Student: The target is a bacterial UBP-type domain-containing protein, possibly just one domain of it. Its sequence is: MTAHPGGLGADPHIRVIRPVPPPAQHACAECVQLGTPWVHLRQCLTCGQVGCCDSSPMRHARAHAAATGHVIVRSIEPGENWRWCYVDEQFV

The starting binder is this nanobody: QVQLVESGGALVQPGGSLRLSCAASGFTVSRAIPRWYRQAPGKEREWVAGMQDIRGTPSYEDSVKGRFTISRDDARNTVYLQMNSLKPEDTAVYYCNVDLRIDYWGQGTQVTVSS

Folding the sequences together gives this model.
């Protein structure tokens, strides 16, 4: 498998993507429950779960990917339109 | 190893222009999602401009649209923020940010627009 720097959808892990609704809130629910901060937010593109990014103390989005196999997320930060694969560490 | 170094902040009069630079090392800016944030005294850091994706499509916060332009120079591995028609409310420390595996931030550069 050759990963492409452009993240143009060649990654076979995109097959786990499903239709997901827009996030109900711009928040990491697990961070809210724990009282921990986040830096940026990601939405799981398989089930819609929102979690905090790898720069956040808890890294909930990565933890969700590891627990579920839902390895593709999108950014829900303002003005952004990109997806990421945690397995291949690349844009897709 | 990843570094971001902002420069170009200065004191300017309202209506003036500045170009901020964010020199990157340890990664290639064309393979990243660069952003500019700013933080005024006593306020929370706010997003100003960024690239939507690795293709470099720009996006802007409403209050700076038409006045600010984000761009990148792949040959110099540098991200820019061209700021025109500056206003006193643009006074802030401006930070360059990229999101690779984790977020990287520069130290910031001060922009002061004095009436």
């Amino acid at each position: 498998m050759t990963a492409h720097p452009g993240g143009l959808g060649a990654d076979p892990h995109i097959r786990v993507i499903r239709p997901v609704p827009p996030p109900a809130q711009h928040a990491c629910a697990e961070c809210v429950q724990l009282g921990t901060p986040w830096v940026h937010l990601r939405q799981c593109l398989t089930c819609g779960q929102v979690g905090c990014c790898d720069s956040s103390p808890m890294r909930h989005a990565r933890a969700h990917a590891a627990a579920t196999g839902h390895v593709i997320v999108r950014s829900i930060e303002p003005g952004e339109n990109w997806r990421w694969c945690y397995v291949d560490e690349q844009f897709v | 190893q990843v570094q971001l170094v902002e420069s170009g902040g200065a004191l300017v009069q309202p209506g003036g222009s500045l170009r901020l630079s964010c020199a990157a090392s340890g990664f290639t800016v064309s393979r990243a999602i660069p952003r500019w944030y700013r933080q005024a005294p006593g306020k929370e850091r706010e997003w100003v401009a960024g690239m939507q994706d690795i293709r470099g499509t720009p996006s802007y916060e409403d209050s700076v649209k038409g006045r600010f332009t984000i761009s990148r120079d792949d040959a110099r591995n540098t991200v820019y923020l061209q700021m025109n028609s500056l206003k006193p409310e643009d006074t802030a420390v401006y930070y360059c940010n990229v999101d690779l595996r984790i977020d990287y931030w520069g130290q910031g550069t001060q922009v002061t627009v004095s009436s």

Where does it sit?

Tutor: The site combines the target's strand residues R42, W82, W84, E89 and F91 with loops around P5 to L8, V39 and H40, C53 to S55, and P78 to N81. Numbering runs sequentially along each chain, without an antibody scheme. Every structure and binding effect here is computed, and none is measured. Each variant is compared with the reference, meaning the best design so far.

Student: Take I33L in the binder's CDR1. The isoleucine rests against the target's W82 and F91.

Tutor: The modelled interaction gets much weaker, and the variant has no reliable placement on the target. Both residues are hydrophobic, so shape probably matters: isoleucine branches nearer the backbone and may fit these rings in a way leucine cannot.

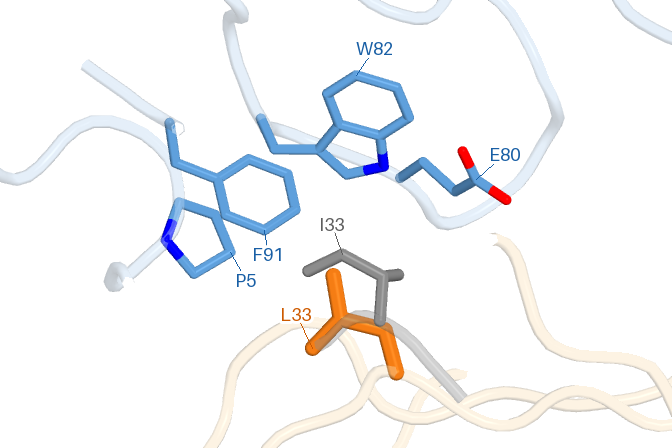
I33L near the target's W82 and F91, with the old side chain gray, the new one orange and target residues blue. Dashes in these pictures mark polar contacts in a single prediction; the text counts only contacts that most of the models share.

Student: Also in CDR1, R35 lies against the target's E80 and forms a salt bridge with it, but sits near the like charge of target R42. What does R35N do?

Tutor: It is expected to reduce affinity sharply, and the binding position becomes uncertain. Asparagine is short and neutral, so any relief from repulsion probably fails to repay the lost salt bridge.

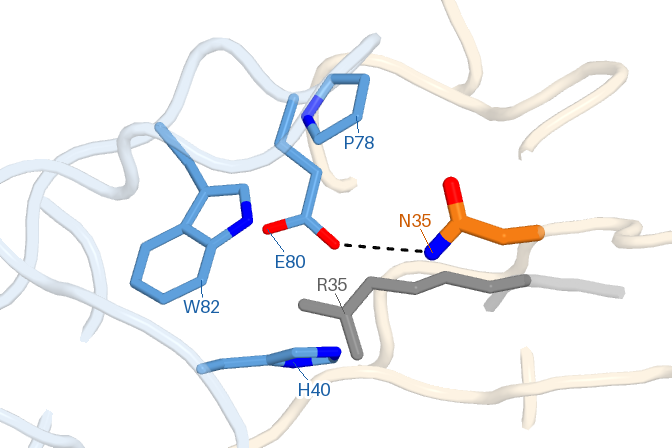
R35N with the target's H40, P78, E80 and W82.

Student: And R35Y, putting a longer, aromatic side chain in place of that same partner of E80?

Tutor: That underperforms badly in silico, with no dependable pose. Tyrosine and asparagine differ greatly in size but both lack a positive charge, which suggests that the ion pair matters. R35 stays.

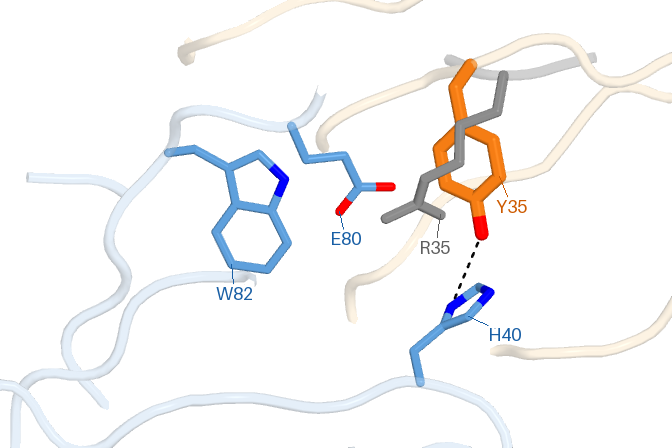
R35Y beside the target's H40, E80 and W82.

Student: N97 in the binder's CDR3 only grazes the target's H40. How does N97M fare?

Tutor: The change is computed to be strongly unfavorable, leaving the complex poorly defined. So faint a contact doesn't explain that. Methionine might crowd its neighbors or disturb the base of the loop.

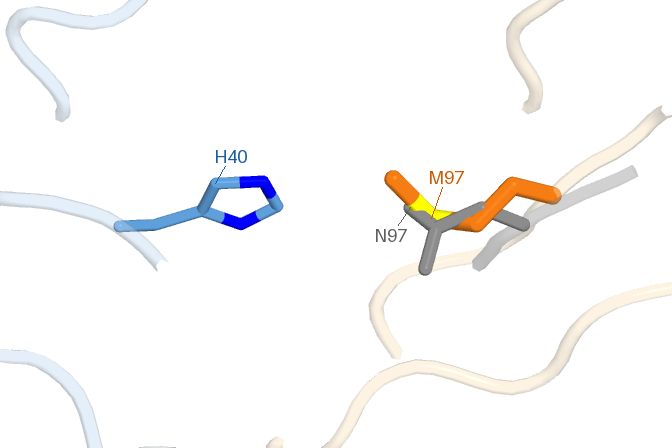
N97M and the target's H40.

Student: In CDR2, S59 sits against the target's G79. What about S59R?

Tutor: This is expected to enhance affinity, and the variant becomes the reference. R59 still touches G79. Binder Q52 now leans on the target's E80 and N81, while binder W47 loses its contact with G79. No new salt bridge appears, so the benefit may come from a small adjustment in how the binder sits on this loop.

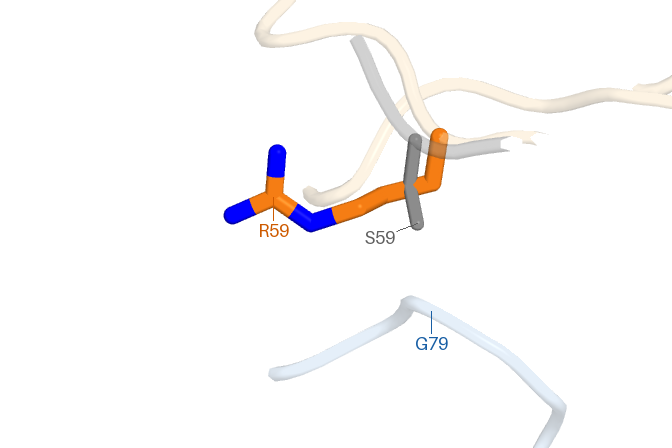
S59R next to the target's G79.

Student: With R59 in place, consider I102L in CDR3. The isoleucine touches the target's D54.

Tutor: It is expected to hurt a great deal, and no trustworthy pose emerges. As at binder position 33, the branching may matter, either for local fit or for the loop's shape. The contact with D54 alone doesn't account for so large an effect.

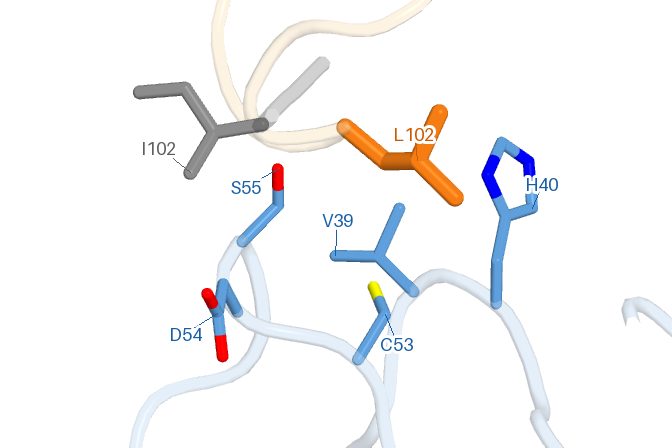
I102L laid onto the earlier design's pose, with the target's V39, H40, C53, D54 and S55.

Student: M51 in CDR2 hardly reaches the target's E80. What happens with M51H?

Tutor: The modelled interaction gets far weaker, with no clear docking arrangement. Target contacts offer little explanation. Perhaps the flexible methionine supports CDR2 from within the binder, where a rigid, polar ring fits poorly.

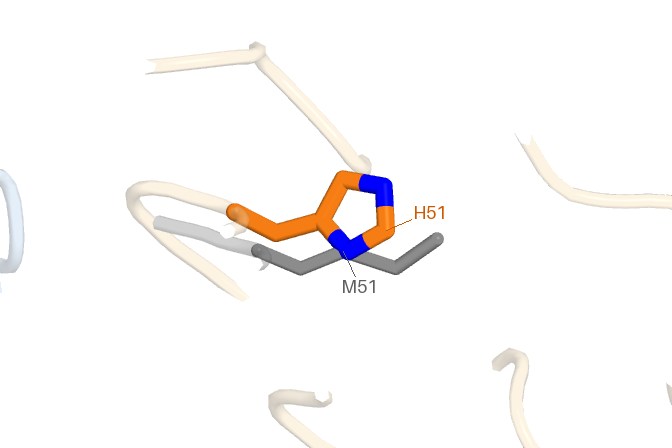
M51H, with no target residue close enough to be drawn.

Student: A32 in CDR1 has no consistent contact with the target. How about A32H?

Tutor: The variant falls far behind in silico and cannot be placed with confidence. There is no lost contact to blame, but the larger ring could displace the neighboring binder residue I33. A position can be free of target contacts and still resist change.

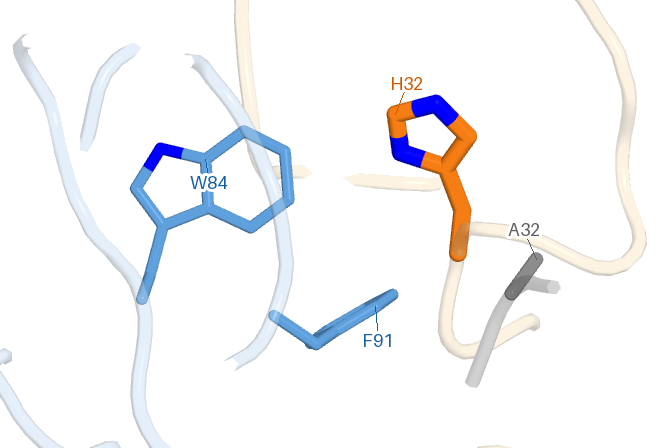
A32H with the target's W84 and F91.

Student: What does R35Y do now that the reference carries R59? Binder R35 still pairs with the target's E80 and lies near its R42.

Tutor: Again it is computed to be highly unfavorable, and the pose is unresolved. The arginine at binder position 59 apparently cannot make up for losing the one that pairs with E80.

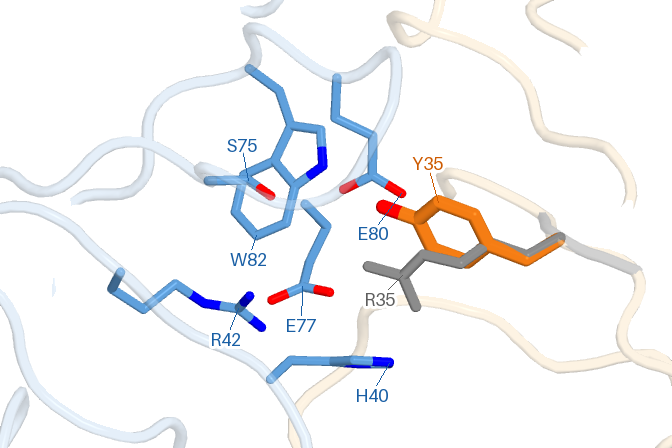
R35Y laid onto the earlier design's pose, with target residues including H40, R42, E80 and W82.

Student: Q52 in CDR2 nestles against the target's E80 and N81, and its backbone hydrogen-bonds to the backbone of N81. What is the effect of Q52Y?

Tutor: A large drop in affinity is expected, and the model settles on no convincing complex. Tyrosine has the same backbone groups, but its bulk may keep the two chains from coming close enough to make that bond.

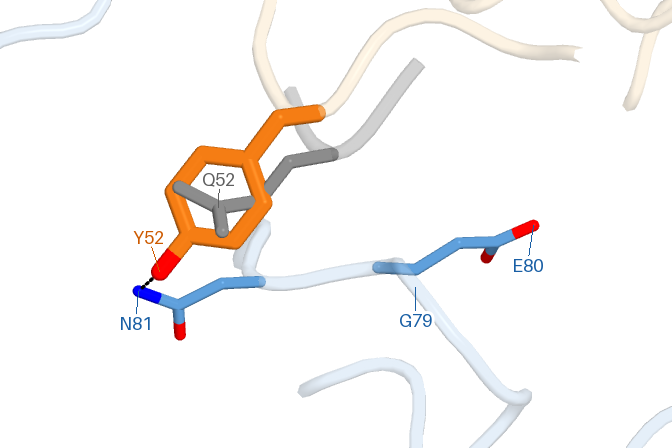
Q52Y alongside the target's G79, E80 and N81.

Student: Its neighbor, binder D53, just brushes the target's P5, N81 and W82. And D53Y?

Tutor: That is expected to hurt severely, with the binder's placement left in doubt. Those light contacts don't reveal why. Aspartate often stabilizes turns, so it may be shaping CDR2, or the space may be too tight for a ring.

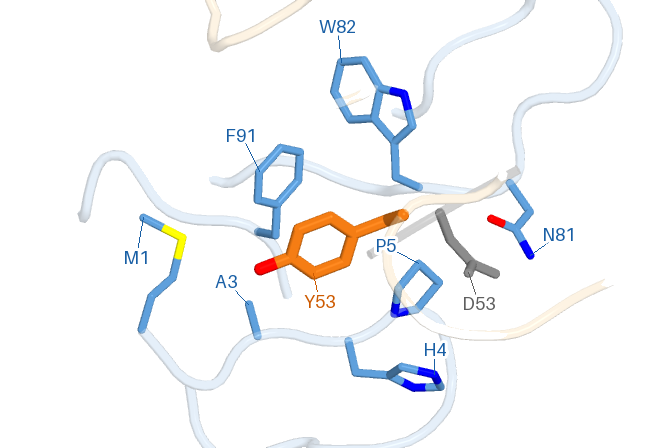
D53Y among target residues including P5, N81, W82 and F91.

Student: R101 in CDR3 makes a salt bridge with the target's E89 and lies close to the like-charged target R62. What comes of R101Y?

Tutor: The modelled interaction gets stronger, so this becomes the reference. Y101 contacts the target's R42, D54, W82, W84 and Y86, and hydrogen-bonds to Y86. Binder D53 also gains contact with target W82, and binder I54 with target L8. The ring's broad packing, together with the removal of a repulsion, probably outweighs the salt bridge.

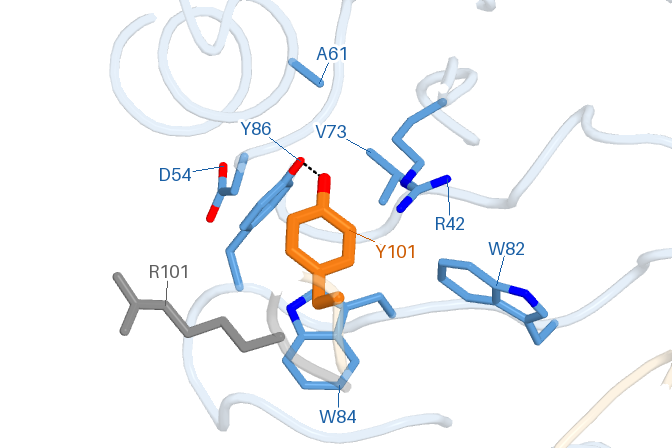
R101Y with target residues including R42, D54, W82, W84 and Y86.

Student: Nearby in CDR3, D99 forms a salt bridge with the target's R42 and touches its W82. What about D99Y?

Tutor: It outperforms the reference in silico and replaces it, so R59, Y99 and Y101 all carry forward. Y99 lies against the target's W82, W84 and F91, an aromatic patch that plausibly suits a ring better than a carboxylate.

The surroundings shift too. Binder R55 hydrogen-bonds to the backbone of target P5, binder W47 regains target G79, and Y101 trades target R42 for E89. Binder Q52 and D53 lose their contacts with target E80 and W82, respectively.

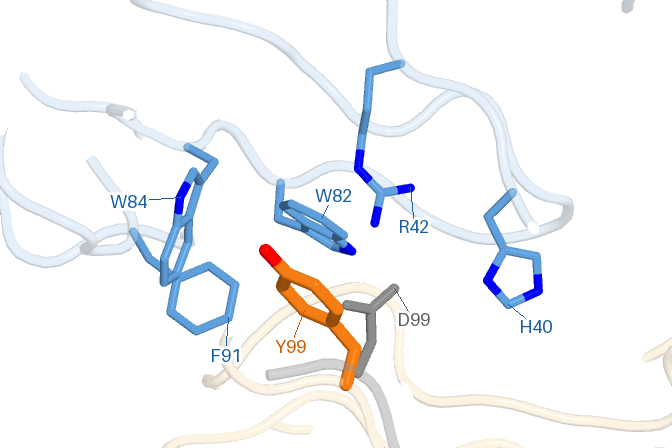
D99Y with the target's H40, R42, W82, W84 and F91.

Student: Given that binder Y99 touches the target's W82, W84 and F91, how does Y99L compare?

Tutor: Leucine is expected to reduce affinity, so tyrosine stays. L99 keeps contact with W82 but not W84 or F91, and binder Y101 loses target E89. Being hydrophobic seems insufficient here, and the ring's reach and flat face probably both contribute.

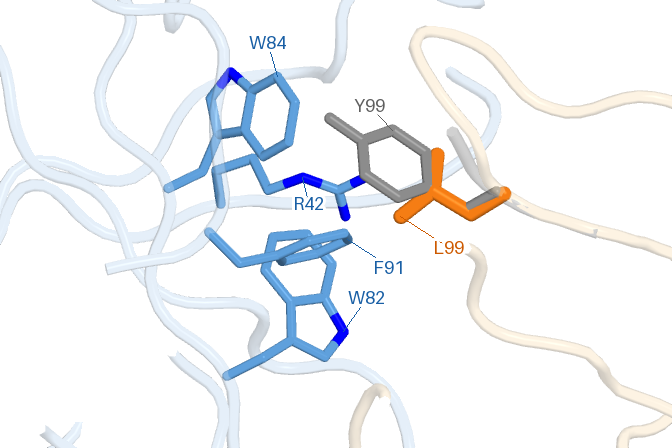
Y99L facing the target's R42, W82, W84 and F91.

Student: D103 in CDR3 hydrogen-bonds to the target's H40 and S55, rests on S55, and makes a backbone hydrogen bond there as well. What does D103T do?

Tutor: The computed effect is very unfavorable, and no credible binding mode remains. Threonine can hydrogen-bond, but its shorter reach and lack of charge probably prevent it from reproducing the carboxylate's network.

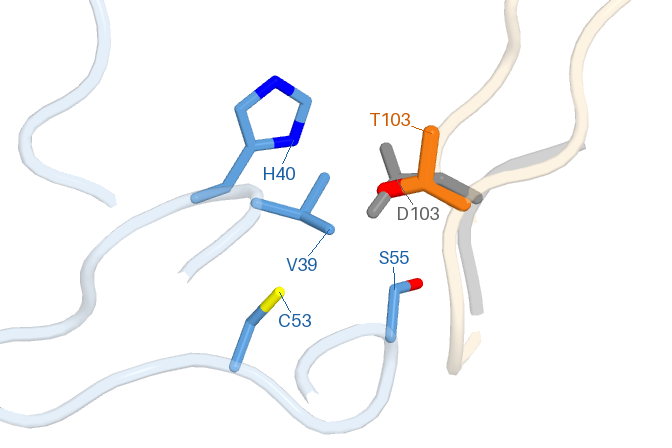
D103T laid onto the earlier design's pose, with the target's V39, H40, C53 and S55.

Student: Binder I54, in CDR2, sits against the target's L8 and F91. How does I54P turn out?

Tutor: The modelled interaction is essentially unchanged, and the reference keeps isoleucine. Proline holds on to F91 and touches target G6 instead of L8. Binder D53 loses G6, and binder R55 loses its hydrogen bond to target P5. This edge of the interface seems able to accept more than one arrangement.

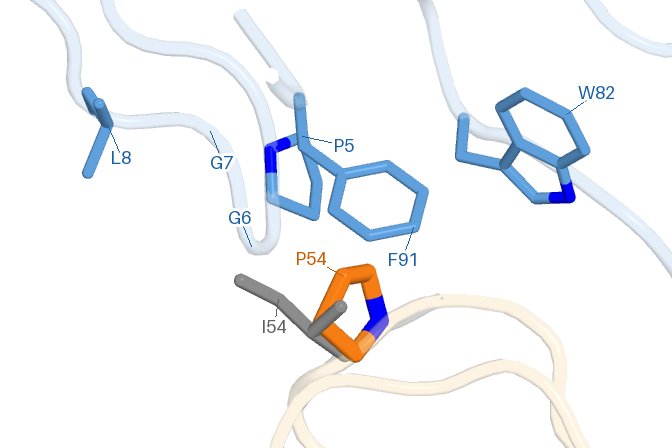
I54P near target residues including P5, G6, L8 and F91.

Student: In the reference, binder D53 touches the target's G6. What about D53E?

Tutor: It underperforms by a wide margin in silico, without a well-defined pose. Glutamate keeps the charge, so charge alone is not enough. Both replacements here are larger than aspartate, which fits a cramped space or a role in shaping the loop, though the contacts don't decide between them.

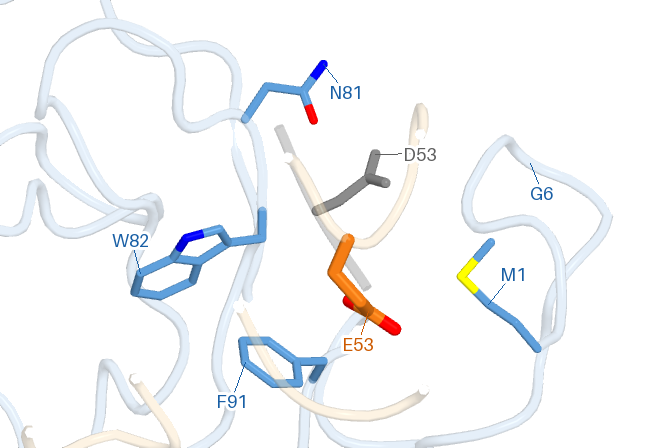
D53E with target residues including G6, N81, W82 and F91.

Student: Which design comes out best overall?

Tutor: The one carrying S59R, D99Y and R101Y. It far outperforms the starting nanobody in silico, and its interface is predicted with confidence. Its sequence is: QVQLVESGGALVQPGGSLRLSCAASGFTVSRAIPRWYRQAPGKEREWVAGMQDIRGTPRYEDSVKGRFTISRDDARNTVYLQMNSLKPEDTAVYYCNVYLYIDYWGQGTQVTVSS

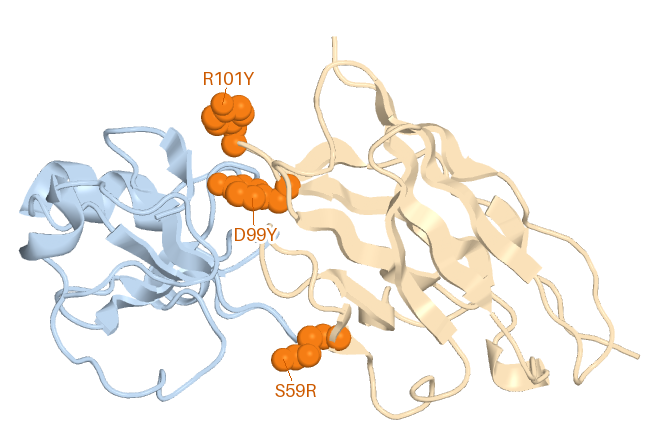
The whole final complex, with the target pale blue, the binder pale orange and the side chains that differ from the start as orange spheres.

Student: So what does this target want from a binder?

Tutor: The predictions favor aromatic and hydrophobic cover over the target's W82, W84 and F91. In the final model, binder Y99 spans that patch, Y101 lies against target W84 and E89, and I33 fits against target W82 and F91. Tyrosine at binder positions 99 and 101 is computed to be worth giving up the salt bridges there.

Other polar contacts look worth keeping: binder R35 with target E80, binder D103 with target H40 and S55, and the backbone bond from binder Q52 to target N81. Arginine is preferred to serine at binder position 59, beside target G79. Framework residues Y37 and W47 also contribute contacts, to target H40 and to P78 and G79 respectively, but no variant tests them.

Binder position 54 tolerates proline as well as isoleucine. Elsewhere, the predictions argue against leucine at binder positions 33, 99 and 102, against removing the charge of R35 or D103, and against the bulkier or differently shaped side chains tried at A32, M51, Q52, D53 and N97, even where the original residue scarcely meets the target.